# Side-chain replacements in a minibinder against a phasin domain-containing protein

The starting design was an 85-residue minibinder that laid its first and third helices against a largely helical surface of a phasin domain-containing protein from Alphaproteobacteria.

Target sequence: MTQEDPVLGTGDLSAERLVKANINPATGLATDYLNHFNEVVMLLEMLPAMPECAEDVLAWSPADYETHFENSSFSERQLAIEAYHAAPVRLRAHLETLVSGINSAVLNSQDMIRSAVSPSEVAFELAEKATNEIKPLIAMASGVIHGHISAQDVPAHEGSEAQAEIDALFA

Starting design: SEEEERRARERMRELAKLVMKFRRNKYRSPDPEEPKKGFKELEKKLDEYIEAVESEELKDFAEWLKDLAREWLQEYLEERKRLQQ

Backbone model:
Amino acid sequence: MTQEDPVLGTGDLSAERLVKANINPATGLATDYLNHFNEVVMLLEMLPAMPECAEDVLAWSPADYETHFENSSFSERQLAIEAYHAAPVRLRAHLETLVSGINSAVLNSQDMIRSAVSPSEVAFELAEKATNEIKPLIAMASGVIHGHISAQDVPAHEGSEAQAEIDALFA
Amino acid sequence: SEEEERRARERMRELAKLVMKFRRNKYRSPDPEEPKKGFKELEKKLDEYIEAVESEELKDFAEWLKDLAREWLQEYLEERKRLQQ
């Protein structure tokens, strides 16, 4: 245990400063972190129509929270990292567990691309995996970031609308 | 033609990258008007693509990208409101 743990709402981690940087002041967590997951989900969902995007899927790599912000051009990246270390331990641990699941699912998707004769061969399976397996994990991670930690809370309808549009494109 | 389709698909891939960049950037501005402006610029490019391309499949895909970007803007604006209570 550090001698001086940062505390949300005090010092450099004031609620006003966190809100201004789009960091949740109650959790110390920022939705910005989920962007690199949403980007690869989008690429996976595009594969049935655009199999050439497989190259972009293969270029994706995991980033932990600190690395994501440290490597970014975000002017408040230091604040985001400091707030993360002040996040309630239970929320941070839950987020990290969900992230591990997301990383594993994306890495497995990359392996499926590498093992296939061509990306077109696995495109529908990967798009379905993105929609039905990966997106729900991202939604749960979003719930942790917003202060809702129920493992069973899934966005009510966003996945089904996106899936309907994808299905229409490939019918 | 096959060359026209290839160019249309290359342009679609570029537009998809702009949508990803839009998502990446929207949480990094302290001014919520900047993400709204970014969405309007992206919407215009996607609408121009839809009007120009012949393939119904690519038109539907561009509409999907537009809806996705709009959803992401709405999520941002709602989160912004909650944070400011």

All structures and effects on binding were computational predictions, and none was measured.

At the centre of the interface, binder Met12, Ala16, Val19, Met20, Phe61, Trp64, Leu68 and Trp72 covered a hydrophobic patch built around target Met42, Met46 and Met50. Beside it, binder Arg9, Arg13, Lys17, Arg24 and Arg28 formed salt bridges with an acidic rim. Binder Glu79, Arg80 and Leu83, at the end of helix 3, reached a polar edge around target Asn22 and Thr31. All replacements below were made in the binder, and each variant was compared with the working design, the best one up to that point.

## The methionine patch and its borders

The variant combining Phe61Leu, Leu68Lys and Tyr76Val was a better predicted binder than the starting design. Leu61 still rested on target Met46 and Met50 but gave up the ring's contacts with Ala49 and Leu169. Position 68 lost its packing on target Met42 and brought a positive charge near target Lys135, while Val76 lacked the tyrosine's marginal contact with target Asn22. These contacts did not readily explain the gain. All three replacements were carried forward in the working design.

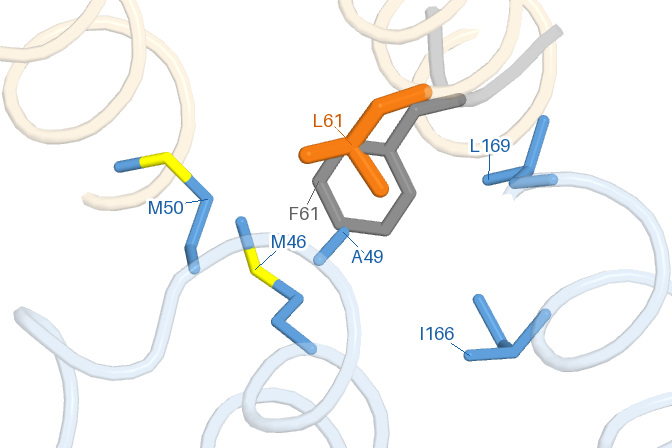
Phe61Leu, with the old side chain in gray, the new one in orange, and target Met46, Ala49, Met50, Ile166 and Leu169 in blue. Here and below, any dashes link polar atoms that lie close in one sampled model; the text counts only contacts that most of the models share.

Together, Arg9Leu, Arg28Asn and Leu65Phe were expected to reduce affinity greatly. Leu9 could not reproduce the arginine's salt bridge with target Glu52 or its hydrogen bond to the Ala49 backbone. Asn28 traded a salt bridge with target Asp32 for hydrogen bonds to Ser73 and Ser75, and Phe65 touched target Met46 as well as Met42. Lost charge pairing or added bulk at position 65 may have been responsible.

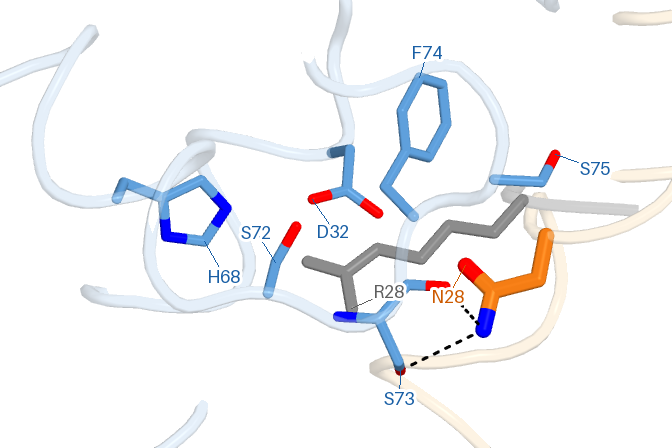
Arg28Asn beside target Asp32, Ser73, Phe74 and Ser75.

Glu57Asn, Leu58Arg and Arg80Gln produced a large predicted loss. Positions 57 and 58 had little or no contact with the target before or after, whereas Gln80 gave up the arginine's hydrogen bond and packing with target Asn22. The binder also shifted, separating its Arg23 side chain from target Asn35 and its Leu61 from target Met46, so the cost may have been spread across the interface.

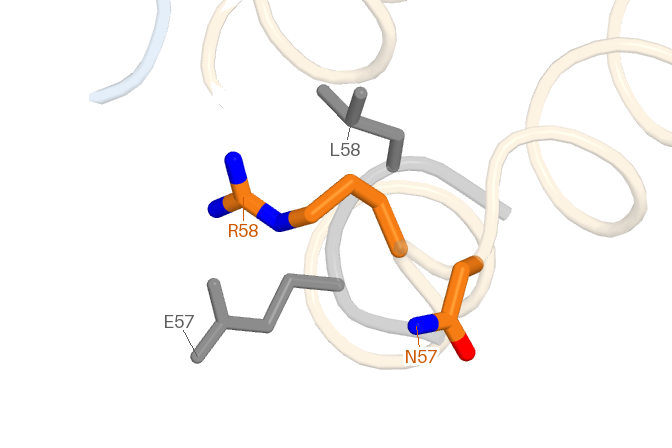
Glu57Asn and Leu58Arg, with the old binder superimposed on the new pose and no target residue close enough to draw.

With Tyr27Glu and Glu79Leu, predicted affinity decreased sharply. Glu27 kept the backbone hydrogen bond to target Asn22 and added side-chain bonds to Asn22 and Thr31. Leu79, however, lost the glutamate's hydrogen bond to target Thr31 and its packing on His146. A leucine probably suited this polar edge poorly, although binder Arg9 and Arg23 also lost hydrogen bonds.

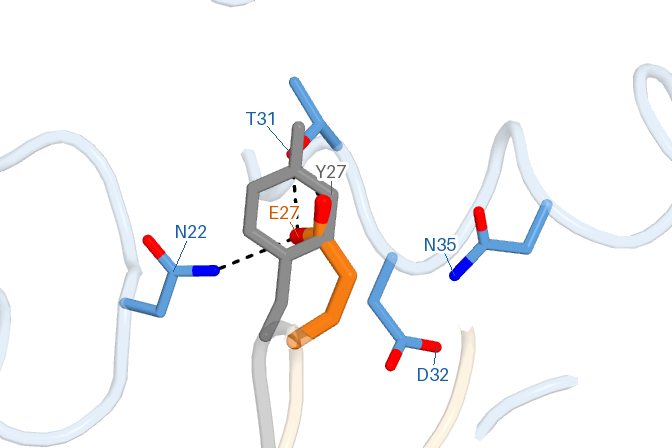
Tyr27Glu among target Asn22, Thr31, Asp32 and Asn35.

Arg28Ser, Trp64Leu and Lys68Ile left predicted affinity about the same. Ser28 no longer reached target Asp32 or Phe74, and Leu64 only grazed target Glu45, where the tryptophan had covered Met42, Glu45 and Met46. Ile68 restored packing on target Met42 and removed the like charge near Lys135. That may have offset the losses, or the lost contacts may have contributed little. The variant was not adopted.

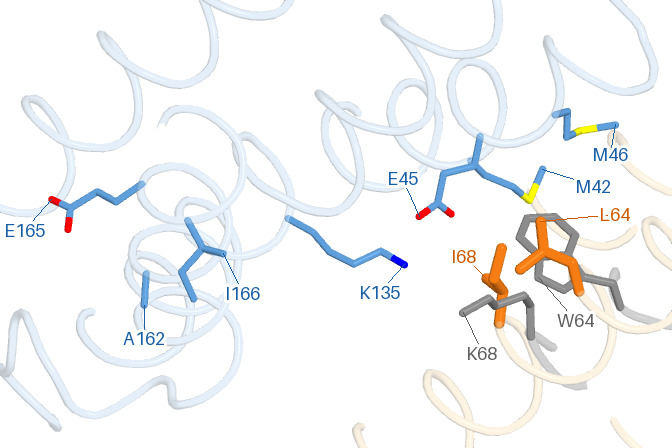
Trp64Leu and Lys68Ile facing target Met42, Glu45, Met46 and Lys135.

## The polar edge and neighbouring asparagines

Leu61Ile, Glu79Ile and Leu83Phe made a far poorer predicted binder. In the working design, Leu61 lay on target Met46 and Met50, Glu79 bonded to target Thr31, and Leu83 fitted against target Val19, Asn22 and Asn24. The variant could not be placed reliably on the target, so its contacts offered no explanation.

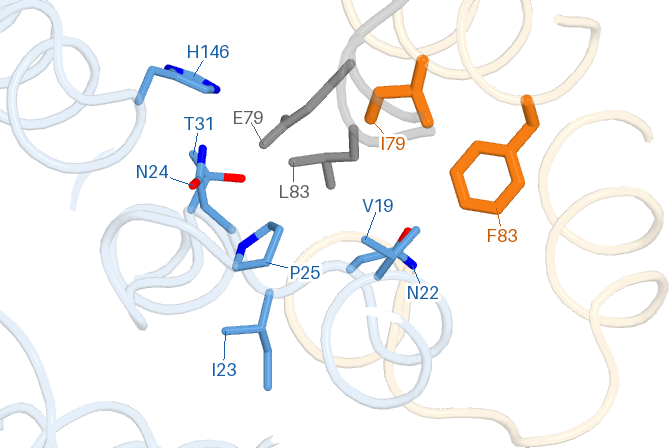
Leu83Phe and Glu79Ile, overlaid on the earlier design's pose, with target Val19, Asn22, Asn24, Thr31 and His146.

The pair Arg23Gln and Arg28Lys was expected neither to help nor to hurt appreciably. Gln23 stayed against target Asn35 and hydrogen-bonded to its backbone, while Lys28 preserved the salt bridge with target Asp32 and the packing on Phe74. Each new side chain apparently did much of the arginine's job. The working design was retained.

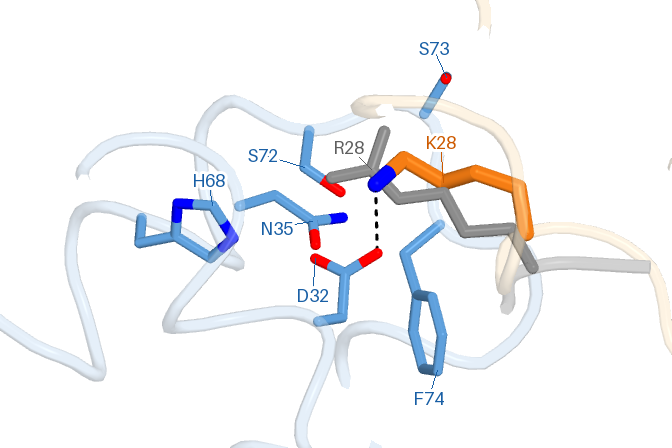
Arg28Lys near target Asp32, Asn35, Ser73 and Phe74.

A variant carrying Arg23Lys, Glu57Leu and Glu79Lys showed a large predicted loss. Lys23 still touched target Asn38 but no longer bonded to Asn35. Lys79 left target Thr31 and His146 for a hydrogen bond to Asn22, and binder Leu83 lost contact with target Asn22 and Asn24. New packing of Leu57 on target Ala49 did not compensate. Since glutamine had been tolerated at position 23, contact with target Asn35 may have mattered more there than charge.

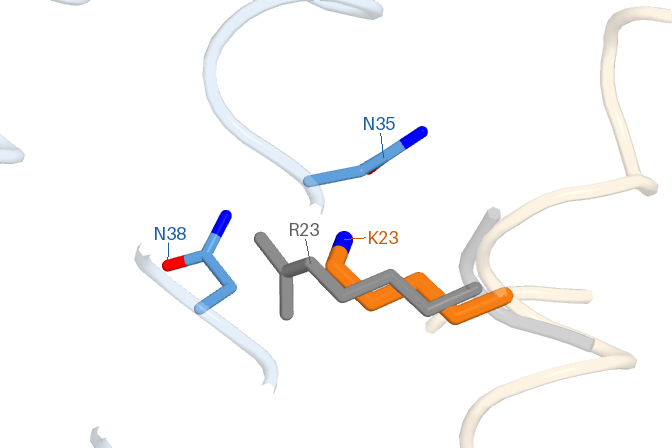
Arg23Lys next to target Asn35 and Asn38.

## The acidic rim and adjoining core

Arg9Tyr, Pro30Ser and Glu79Ala were expected to hurt considerably. Tyr9 merely brushed target Ala49, Met50 and Glu52, without the arginine's hydrogen bond or salt bridge. Ala79 lost the contacts with target Thr31 and His146, and position 30 remained at the margin, near target Lys20. Removing polar anchors at both ends of the interface was a plausible cause, though their shares could not be separated.

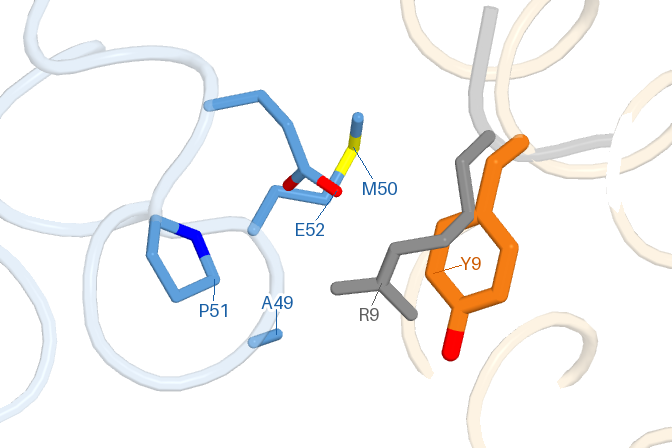
Arg9Tyr against target Ala49, Met50, Pro51 and Glu52.

After Met20Phe and Arg28Tyr, predicted affinity was essentially unchanged. Phe20 covered target Glu39, Met42 and Leu43 just as the methionine had. Tyr28 stayed on target Asp32 and Phe74, with a hydrogen bond in place of the salt bridge. Both sites seemed to have room for a ring. Binder Glu79 lost its bond to target Thr31, suggesting that this bond alone was not essential. Neither replacement was kept.

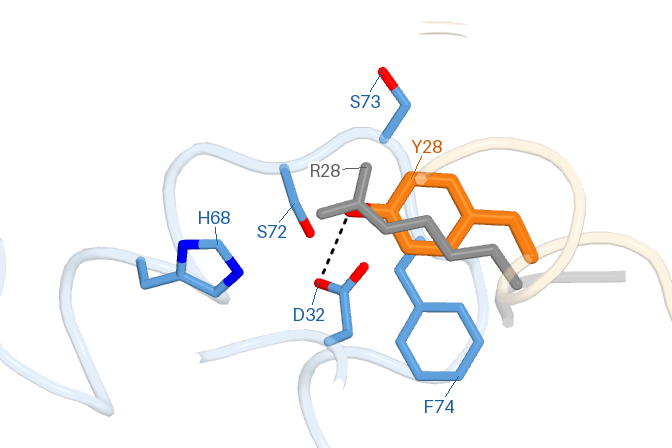
Arg28Tyr with target Asp32, His68, Ser72, Ser73 and Phe74.

Predicted affinity decreased steeply with Met12Ala, Leu61Met and Leu65Val. Binder Met12 and Leu61 had both rested on target Met46 and Met50, and binder Leu65 on target Met42. No dependable pose emerged for the variant. Shortening the side chains at positions 12 and 65 may have left the methionine patch poorly covered or loosened the binder's own helix packing.

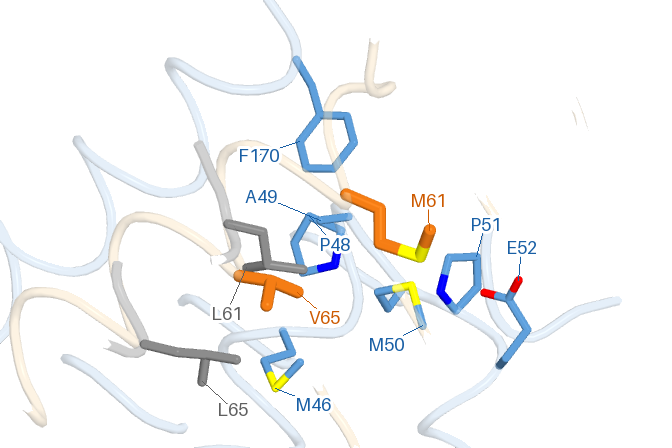
Leu61Met and Leu65Val, overlaid on the earlier design's pose, with target Met46, Ala49, Met50 and Phe170.

Met20Asp, Asp60Lys and Arg80Asp gave a poorer predicted binder. Asp20 lost the hydrophobic contacts with target Met42 and Leu43 and set a negative charge beside Glu39, probably an unfavourable exchange. Asp80 also lost the arginine's hold on target Asn22, while position 60 made no lasting contact in either form.

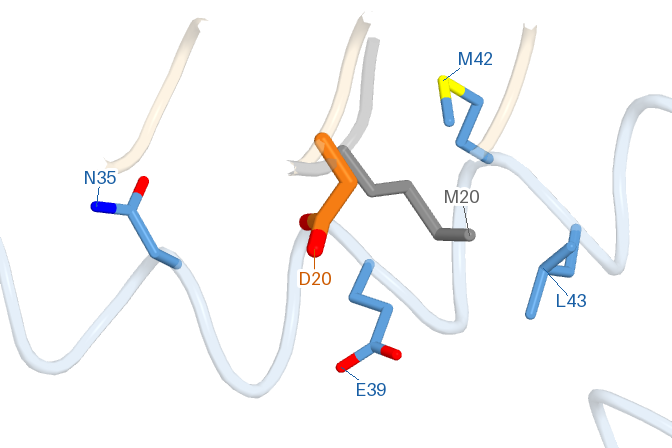
Met20Asp amid target Asn35, Glu39, Met42 and Leu43.

The combination of Arg9Phe, Arg24Gln and Arg80Lys was expected to reduce affinity substantially. Phe9 kept contact with target Met50 but could neither pair with Glu52 nor bond to the Ala49 backbone. Gln24 lost the salt bridge with target Glu39, and Lys80 scarcely reached target Asn22. The result was consistent with a preference for arginine's reach, charge and hydrogen bonding at one or more of these sites.

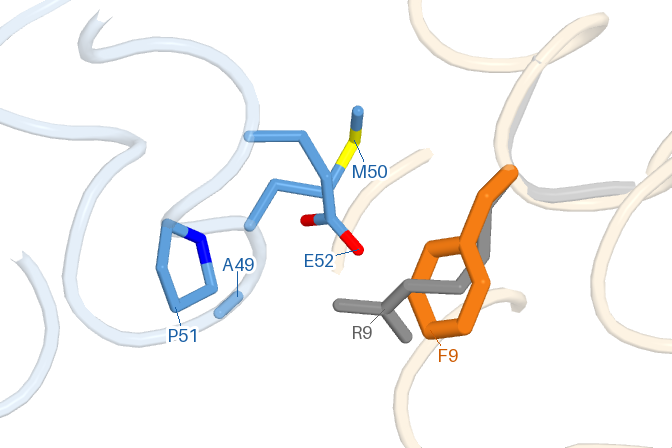
Arg9Phe alongside target Ala49, Met50, Pro51 and Glu52.

Arg24Leu with Tyr27Arg brought a predicted loss. Leu24 gave up the salt bridge with target Glu39 and only skimmed Asn35. Arg27 lacked the earlier backbone hydrogen bond to target Asn22 and lay loosely near Phe74. A positive charge at position 27 apparently could not stand in for the one removed from position 24.

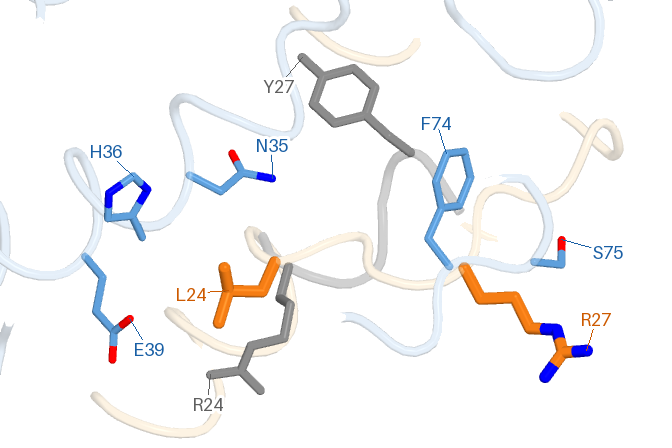
Tyr27Arg and Arg24Leu, with the old binder superimposed on the new pose, near target Asn35, Glu39 and Phe74.

Arg24Lys, Arg28Phe and Leu65Phe yielded a much poorer predicted binder. Despite its charge, Lys24 did not maintain the salt bridge with target Glu39. Phe28 lay on target Asp32 and Phe74 without an ion pair. Phe65 again extended to target Met46, and binder Trp64 lost contact with that residue, possibly through crowding. Because position 28 had accepted tyrosine, the other two replacements were the likelier causes.

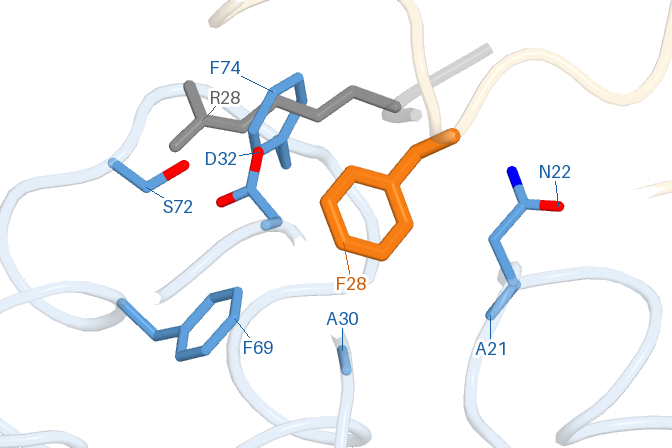
Arg28Phe with target Asn22, Asp32, Phe69 and Phe74.

Lys17His and Lys26Ser were expected to enhance affinity. His17 replaced the lysine's salt bridge to target Asp56 with a hydrogen bond and packing on the same residue. Ser26 lightly touched target Asn22, whereas Lys26 had made no stable contact. Elsewhere, binder Lys68 gained packing on target Met42 and a salt bridge with Glu45, and binder Trp72 reached target Asn38. A closer overall fit may have contributed, but neither replacement was tested alone. Both entered the working design.

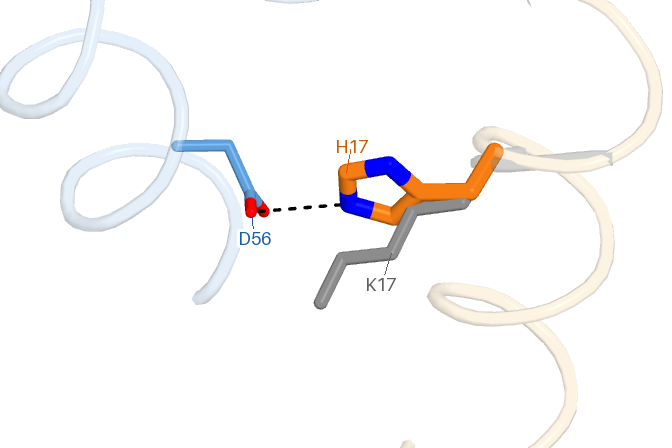
Lys17His beside target Asp56.

## The interface as a whole

The best design carried Lys17His, Lys26Ser, Phe61Leu, Leu68Lys and Tyr76Val. It was a far better predicted binder than the starting design, and its interface was modelled with confidence.

Final design: SEEEERRARERMRELAHLVMKFRRNSYRSPDPEEPKKGFKELEKKLDEYIEAVESEELKDLAEWLKDKAREWLQEVLEERKRLQQ

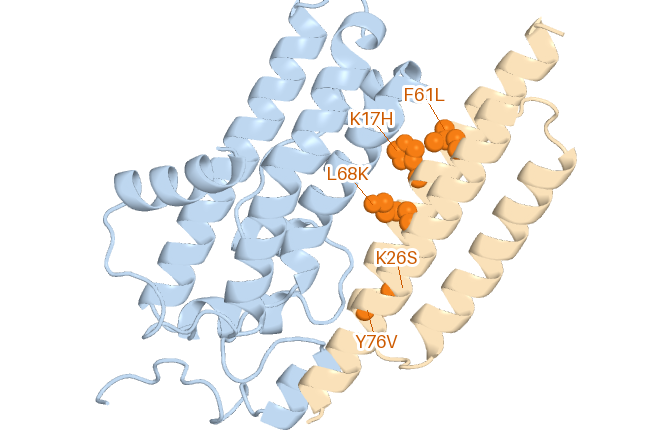
The final complex, with the target in pale blue, the binder in pale orange and the side chains that differ from the start as orange spheres.

The predictions favoured a hydrophobic centre over target Met42, Met46 and Met50, supplied by binder Met12, Met20, Leu61 and Leu65 together with Trp64 and Trp72. Phenylalanine was tolerated at position 20, as was leucine at 64 alongside Ile68. Along the acidic rim, they favoured binder Arg9 against target Glu52, Arg24 against target Glu39, and His17, introduced with Ser26, against target Asp56. Binder Arg13 paired with target Glu55 and Asp56 but was never varied. The preferred polar contacts came from arginine or glutamine at binder position 23 against target Asn35, Glu79 against target Thr31 and His146, and Tyr27, Arg80 and Leu83 around target Asn22. Position 28 was permissive, accepting serine, lysine or tyrosine.

The predictions argued against replacing binder Arg9, Arg24, Glu79 or Arg80, even with lysine at 24 or 80. They also disfavoured shortening Met12, changing the size of Leu65, and placing an acid at position 20 next to target Glu39. Because every variant combined several replacements, these preferences were inferred from contacts and recurring patterns, and none was established in isolation.